The surface this binder covers on its target, a DUF1659 domain-containing protein from Alkalibacillus, combines a largely hydrophobic helix face with the end of a strand and an adjoining loop. The binder is a nanobody, numbered sequentially along its chain rather than by an antibody scheme.

Target sequence: MAQKIDSQLQLIYQTGVDGEGNSVFKTQRYNNVKPEATNDQVMTVAQALSNLCDHALSEAVRQDDTLLVGDQN

Starting nanobody: QVQLQESGGGLVQAGGSLRLSCAASGNIDSILFMGWYRQAPGKEREFVAGIADDKTGYADSVKGRFTISRDNAKNTVYLQMNSLKPEDTAVYYCAAIDYRTLLIYWGQGTQVTVSS

Predicted structure:
């Protein structure tokens, strides 16, 4: 059965606008987040970390790795 | 498990200074963020200052007056609070964030009272 086995937290900041008027973004990634972390915990951490960045936080994204085949170990 | 031990609060006259300390112990290898929040009576808890790696951040209301620093050898963060105002009166909480579990650990809080 499917089982979430790892998560990555991505904080996406808008860092500026290019010469054509398009928004420019930078992504800060945090690997090895435990899969049982809740979305509320992710949001709280994202907000805390965004207080340390000069750029506005555009998005916080949770990317999960899910095991589709295998025994629960 | 992470334990946070706060110290340094108290009563001070406006214009005075205090230095808060927060020592972290336990399983601290994954602690990314340490910082200070405060809660005045009848208000929401608000961010004051934080540090992660070599980045620091401050609430607008304390910029230029408060300085956060970290002693990695002691796993301790400090909040130097200068030019204190009555509106700085609050319970100050140390917070630490484990980046792997995304758990937030809070200290017990230390009272800072600034009299006019």
């Amino acid at each position: 059965m499917a089982q979430k086995i790892d998560s990555q937290l991505q904080l996406i900041y808008q860092t500026g606008v290019d010469g054509e008027g398009n928004s420019v973004f930078k992504t800060q990634r945090y690997n090895n987040v435990k899969p049982e972390a809740t979305n509320d915990q992710v949001m709280t951490v994202a907000q805390a970390l965004s207080n340390l960045c000069d750029h506005a936080l555009s998005e916080a994204v949770r990317q999960d790795d899910t095991l589709l085949v295998g025994d629960q170990n | 498990q992470v334990q946070l031990q706060e110290s340094g609060g108290g009563l001070v006259q406006a214009g005075g200074s205090l230095r808060l300390s927060c020592a972290a112990s336990g399983n601290i290898d994954s602690i990314l963020f340490m910082g200070w929040y405060r809660q005045a009576p009848g208000k929401e808890r608000e961010f004051v200052a934080g540090i992660a790696d070599d980045k620091t951040g401050y609430a607008d209301s304390v910029k230029g007056r408060f300085t956060i620093s970290r002693d990695n050898a002691k796993n301790t963060v400090y909040l130097q609070m200068n030019s204190l105002k009555p509106e700085d009166t609050a319970v100050y909480y140390c917070a630490a964030i484990d980046y792997r579990t995304l758990l937030i650990y809070w200290g017990q809080g230390t009272q800072v009272t600034v009299s006019s």

At the start, the binder's CDR1 residues Leu32 and Phe33 cover target Tyr30, Ala48, Leu49 and Leu52, while its CDR3 reaches from target Thr44 and Val45 on the helix to Val33 and Lys34 in the loop. Each mutant is built on and compared with the incumbent, the best design so far. All structures and binding outcomes here are computer predictions, not measurements.

## Mutant 1

Q: Is the Tyr99Ser mutant a stronger or weaker binder than the starting design?

A: Stronger, by prediction, and it becomes the incumbent. In CDR3, Tyr99 only grazes target Asn31 and Val33, and serine similarly grazes Asn31 and Asn32. The backbone hydrogen bond to target Lys34 passes from binder Arg100 to Thr101. Binder Ile97 gains target Leu49, and binder Leu102 leaves target Ala37 and Gln41 and meets Tyr30. Removing the ring may let CDR3 settle differently.

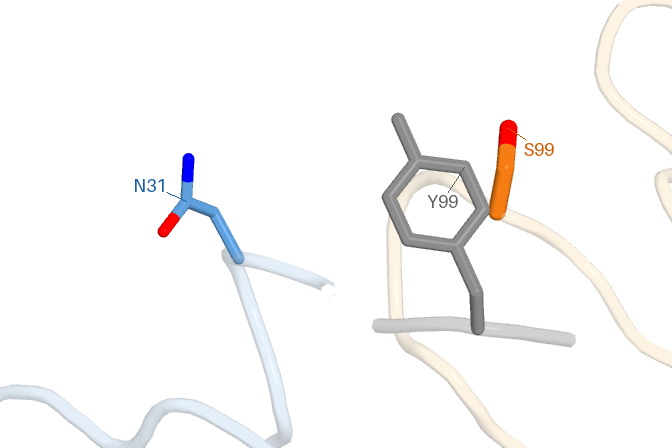
Tyr99Ser near target Asn31, with the old side chain gray, the new one orange and the target blue. Here and below, any dashes link polar atoms that lie close in one sampled model; the text counts only contacts that most of the models share.

## Mutant 2

Q: Is binding gained or reduced with Leu32Pro/Leu102Val?

A: Predicted binding is greatly reduced, and the incumbent stays. Binder Leu32 normally rests on target Tyr30 and Leu49, and binder Leu102 on target Leu9, Tyr30, Val33 and Val45. The mutant cannot be placed reliably, so its contacts are unknown. Proline may distort CDR1 and valine may lack reach, but their effects cannot be separated.

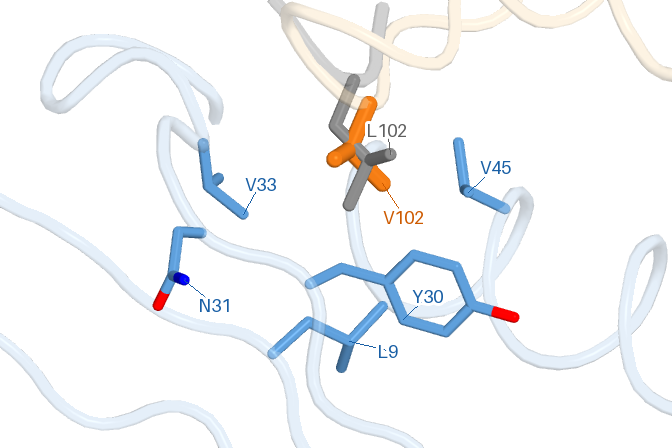
Leu102Val with target Leu9, Tyr30, Val33 and Val45.

## Mutant 3

Q: Would Leu102Met disrupt binding to the target?

A: No, it greatly enhances predicted binding and is carried forward. This CDR3 side chain keeps target Tyr30 and Val33 but gives up Leu9 and Val45, so the contacts alone do not explain the gain. Unbranched, flexible methionine may fit against the aromatic ring with less strain than leucine.

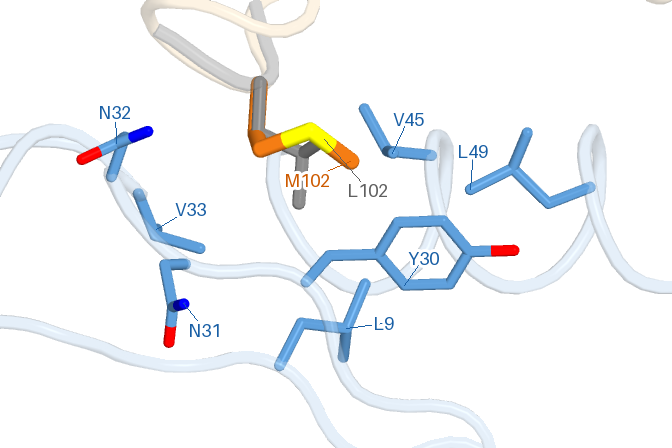
Leu102Met with target Leu9, Tyr30, Val33 and Val45.

## Mutant 4

Q: What is the expected outcome of Met102Trp relative to the incumbent?

A: Binding is likely much impaired, so methionine stays. Tryptophan keeps target Tyr30 and Val33, adds Val45 and Leu49, and hydrogen-bonds to the Asn31 backbone. However, binder Leu32 loses target Tyr30. The rigid indole may crowd the site despite touching more of it.

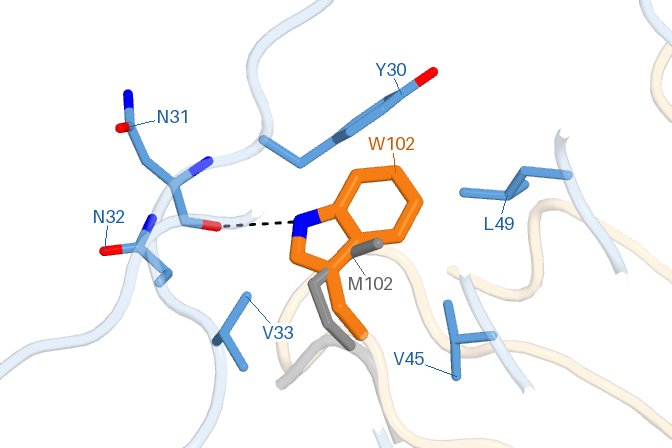
Met102Trp with target Tyr30, Asn31, Val33, Val45 and Leu49.

## Mutant 5

Q: What would you expect if Ser99Gly/Arg100Trp were applied to the binder?

A: Expect weaker binding; neither CDR3 edit is kept. Position 99 stays at the margin of the interface. Whereas Arg100 only brushes target Asn32, Trp100 lies against target Lys34 and forms a backbone hydrogen bond with it. These added contacts do not explain the decline, though glycine might loosen the loop.

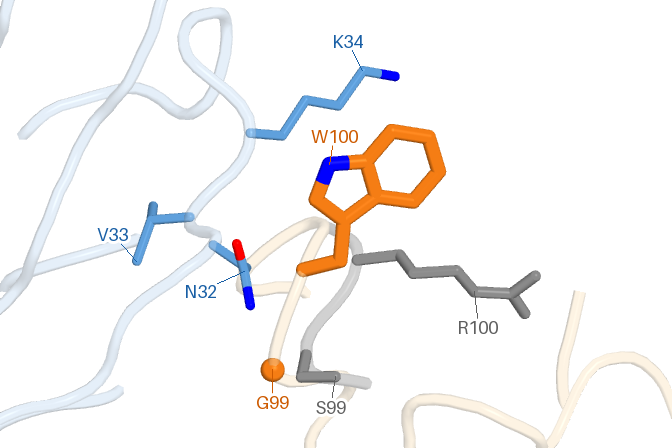
Ser99Gly/Arg100Trp near target Asn32, Val33 and Lys34, with the old binder laid onto the new pose.

## Mutant 6

Q: Is the Phe33Trp mutant a stronger or weaker binder than the incumbent?

A: Neither; it is predicted to be about on par and is not adopted. In CDR1, both rings cover target Ala48, Leu49 and Leu52. Tryptophan adds a hydrogen bond to the Ala48 backbone, but binder Leu32 loses target Tyr30 and Leu49, which may cancel any benefit.

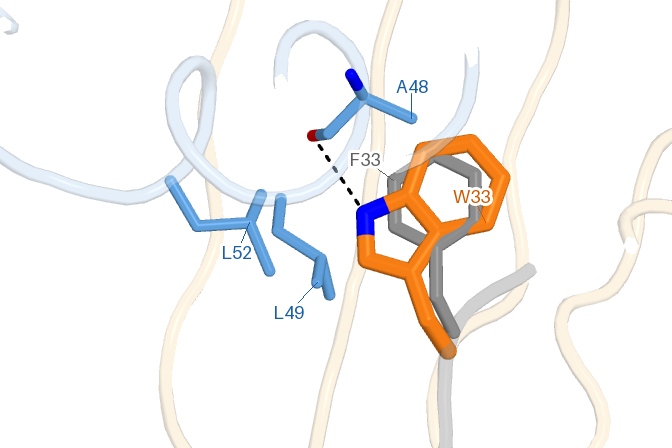
Phe33Trp with target Ala48, Leu49 and Leu52.

## Mutant 7

Q: Is binding gained or reduced with Thr101Tyr?

A: Reduced, as modelled, so threonine stays. Either CDR3 residue leans on target Lys34 and shares a backbone hydrogen bond with it. The larger ring finds no new partner, while binder Ile104 loses target Val45, perhaps because the loop shifts.

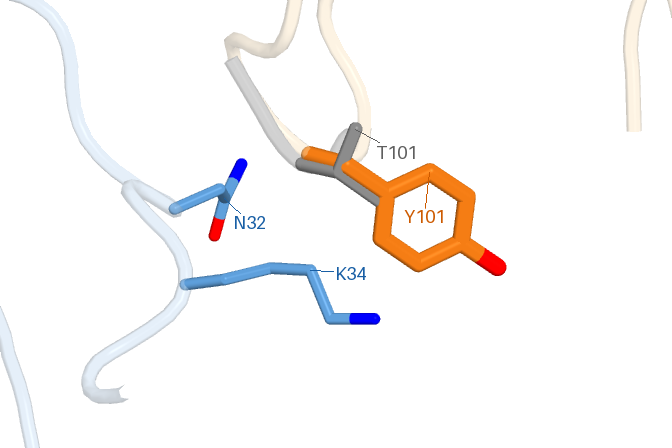
Thr101Tyr beside target Asn32 and Lys34.

## Mutant 8

Q: Would Ile104Met disrupt binding to the target?

A: No, predicted binding looks undisturbed, and the incumbent stands. Late in CDR3, Ile104 touches target Thr44 and Val45, whereas methionine touches only Thr44. This part of the helix seems to accept either hydrophobic side chain.

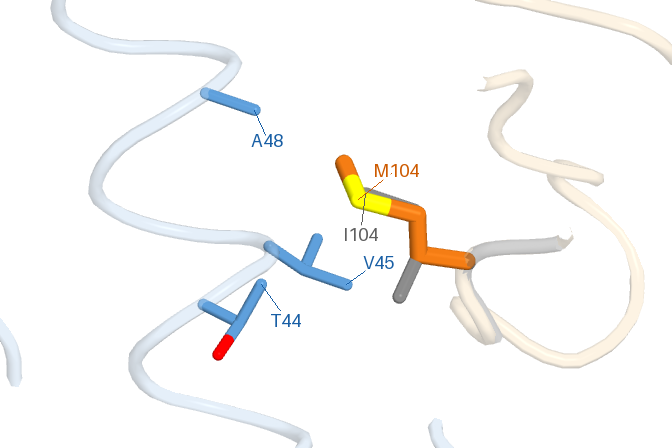
Ile104Met with target Thr44, Val45 and Ala48.

## Mutant 9

Q: How is Phe33Tyr/Thr101Lys expected to bind relative to the incumbent?

A: Likely far worse, and the pair is dropped. Binder Tyr33 retains target Ala48, Leu49 and Leu52, and binder Lys101 retains the packing and backbone bond with target Lys34. Binder Ile104 loses target Val45. A hydroxyl on a nonpolar patch and a positive charge beside a lysine could each be costly, but this mutant does not distinguish them.

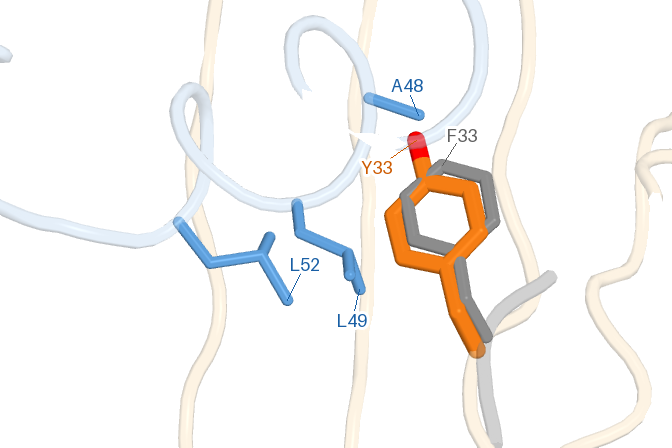
Phe33Tyr with target Ala48, Leu49 and Leu52.

## Mutant 10

Q: What would you expect from Phe33Trp/Ile97Leu?

A: Expect much weaker binding; the incumbent remains. In CDR3, Leu97 touches target Val45 and Leu49 just as isoleucine does. Binder Trp33 hydrogen-bonds to the target Ala48 backbone but loses Leu49, and binder Leu32 loses target Tyr30 and Leu49. Since Phe33Trp alone is about neutral, suspicion falls on Ile97Leu or on the combination.

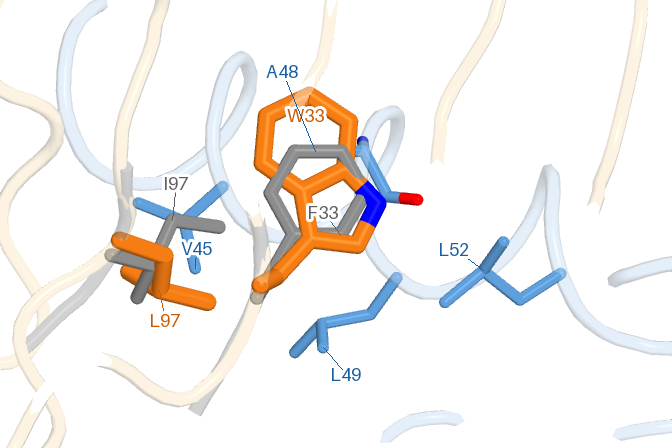
Phe33Trp/Ile97Leu with target Val45, Ala48, Leu49 and Leu52.

## Mutant 11

Q: Does Gly50Tyr make a stronger or weaker binder?

A: A far weaker one, by prediction, so glycine stays. In CDR2, Gly50 hardly reaches target Leu52. Tyrosine presses on target Asn51 and Leu52 and hydrogen-bonds to the Asn51 backbone, while binder Lys55 bonds to the Leu52 backbone. Yet binder Phe33 loses target Leu49 and Leu52, and binder Leu32 loses target Tyr30. The added bulk appears to displace CDR1 from its hydrophobic partners.

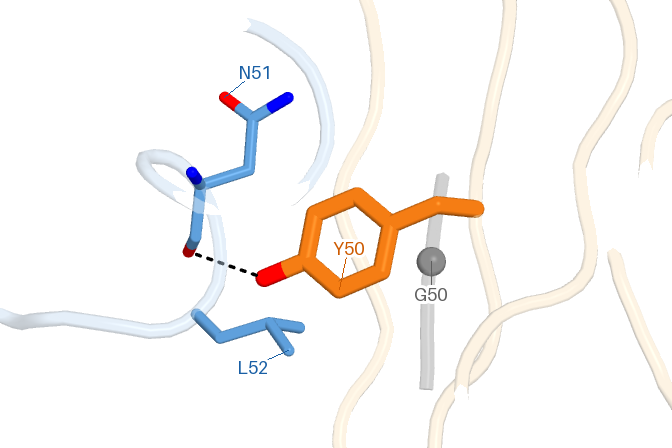
Gly50Tyr beside target Asn51 and Leu52.

## Mutant 12

Q: Is binding gained or reduced with Phe33Tyr alone?

A: Computed binding is reduced, and phenylalanine stays. The ring still covers target Ala48, Leu49 and Leu52, so the cost may lie in drawing a hydroxyl out of water. The decline is smaller than with Phe33Tyr/Thr101Lys, suggesting that the lysine adds a penalty in that pair.

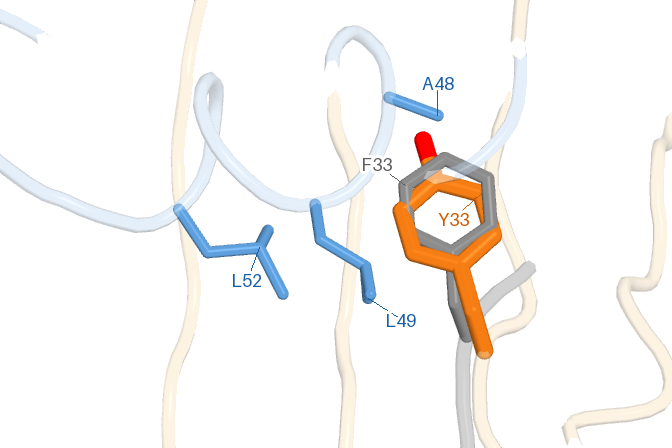
Phe33Tyr beside target Ala48, Leu49 and Leu52.

## Mutant 13

Q: Would Thr101Asp/Ile104Met disrupt binding to the target?

A: No, it enhances predicted binding, and both edits join the incumbent. Binder Asp101 keeps the backbone bond to target Lys34 but no longer rests against it. Binder Met104 keeps target Thr44 and gives up Val45. Because Ile104Met alone is about neutral, aspartate probably drives the gain, at least in this pairing. Attraction to the positive Lys34 is plausible, although no salt bridge is seen.

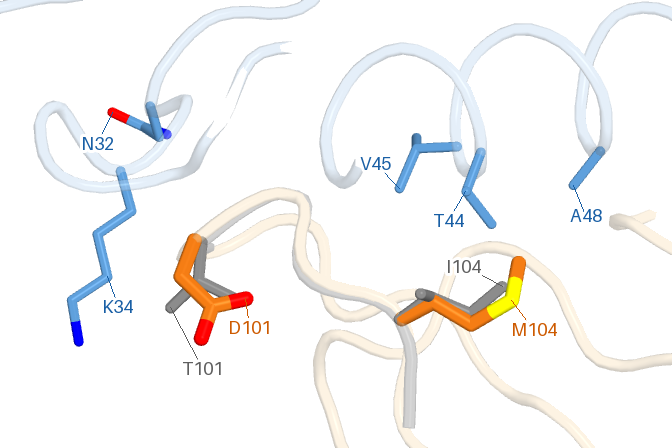
Thr101Asp/Ile104Met with target Asn32, Lys34, Thr44 and Val45.

## Mutant 14

Q: What is the expected outcome of Gly50Pro/Ser99Thr relative to the incumbent?

A: Binding is likely impaired, and neither edit is kept. Binder Pro50 meets target Leu52 more fully than glycine does, and binder Thr99, like serine, skims target Asn31 and Asn32. Binder Met104 loses target Thr44. Either edit could constrain the backbone unfavorably, so the cause remains open.

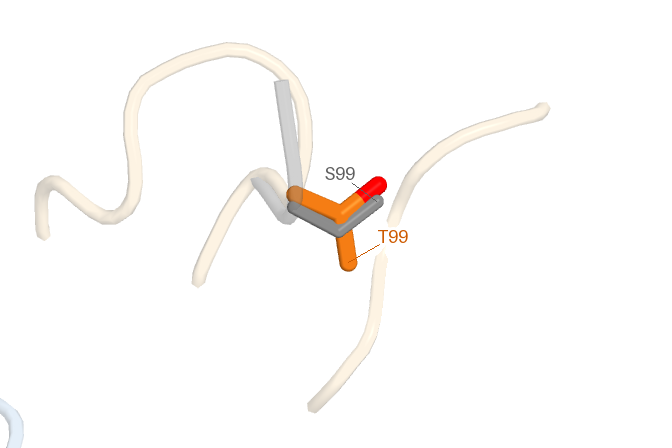
Ser99Thr, with no target residue close enough to be drawn.

## Mutant 15

Q: What would you expect if Ile97Leu were applied by itself?

A: Expect weaker binding, so isoleucine stays. Both isomers touch target Val45 and Leu49. With leucine, binder Met102 gains target Asn32, but binder Leu32 and Phe33 lose target Leu49, and binder Met104 loses target Thr44. Moving the side chain's branch point seems to unsettle the packing around it.

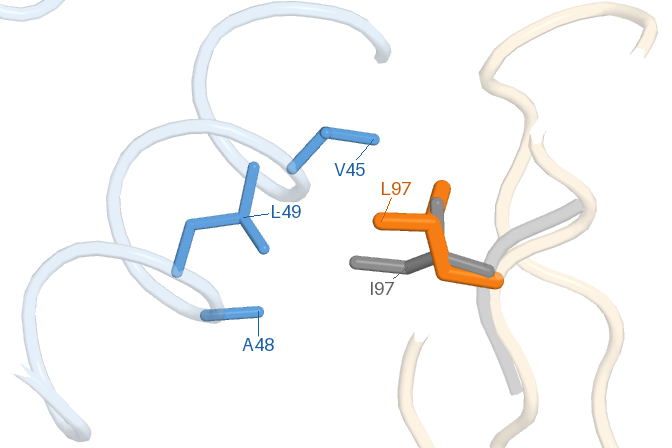
Ile97Leu with target Val45, Ala48 and Leu49.

## Mutant 16

Q: Is the Thr56Tyr mutant a stronger or weaker binder than the incumbent?

A: Neither; predicted binding is about level, and the edit is left out. Both side chains at this CDR2 position only graze target Leu52, so the ring probably lies too far out to contribute.

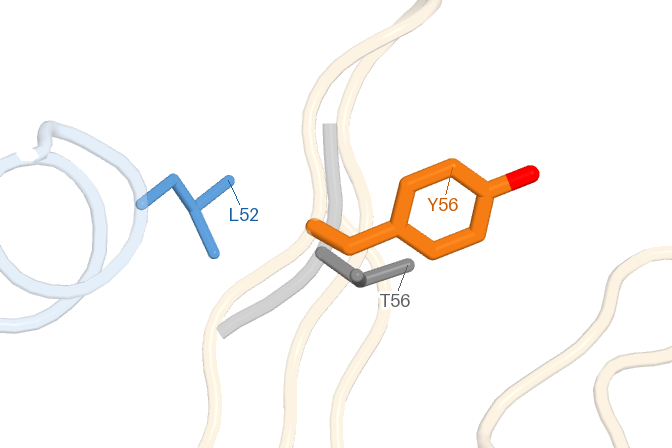
Thr56Tyr near target Leu52.

## Mutant 17

Q: Is binding gained or reduced with Arg100Met?

A: Neither; modelled binding is essentially unchanged, and arginine stays. Both CDR3 residues make only glancing contact with target Asn32, which suggests that the positive charge matters little here.

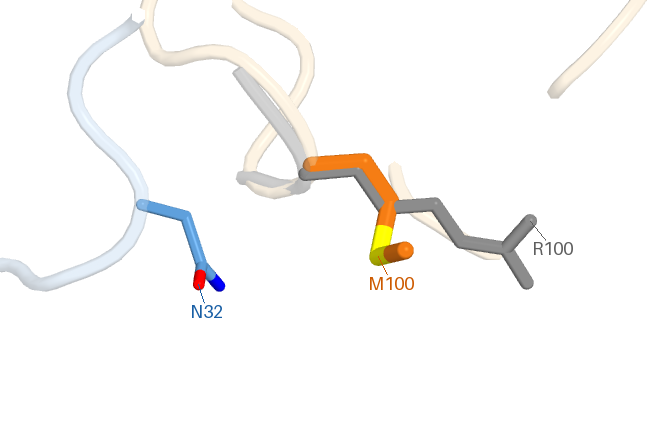
Arg100Met near target Asn32.

## The best design and its lessons

The overall best is mutant 13, which carries Tyr99Ser/Thr101Asp/Leu102Met/Ile104Met. It is predicted to bind far better than the starting design, with a confidently modelled interface.

Final nanobody: QVQLQESGGGLVQAGGSLRLSCAASGNIDSILFMGWYRQAPGKEREFVAGIADDKTGYADSVKGRFTISRDNAKNTVYLQMNSLKPEDTAVYYCAAIDSRDMLMYWGQGTQVTVSS

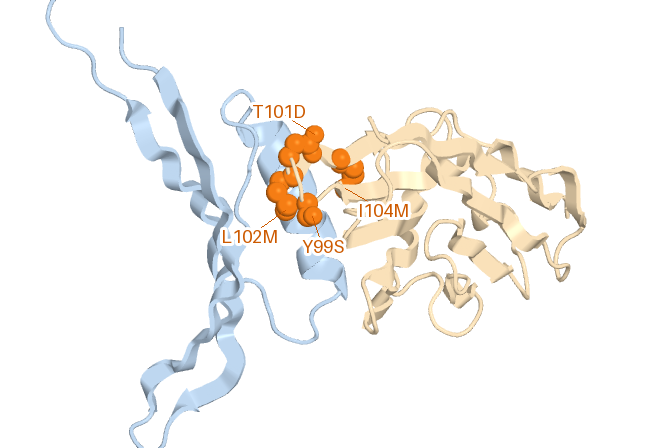
The whole final complex, with the target pale blue, the binder pale orange and the side chains that differ from the start as orange spheres.

Along the target helix, the predictions favor closely fitted hydrophobic side chains. Binder Leu32, Phe33 and Ile97 converge on target Leu49, with Phe33 also covering Ala48 and Leu52, and Ile97 covering Val45. Framework Phe47 rests on target Asn51, and either isoleucine or methionine serves at binder position 104, against target Thr44.

At the strand and loop, they favor flexible methionine at binder position 102, against target Tyr30 and Val33, and a small serine at 99. Aspartate is favored at binder position 101, tested together with Met104; its backbone bonds to target Lys34, which binder Leu103 also touches. Peripheral binder positions 56 and 100 tolerate the single edits tried.

In the binder, the predictions argue against tyrosine at 33, 50 or 101, leucine at 97, tryptophan at 102 and probably lysine at 101. Above all, they favor preserving the hydrophobic packing of CDR1 over adding bulk or hydrogen bonds at its expense.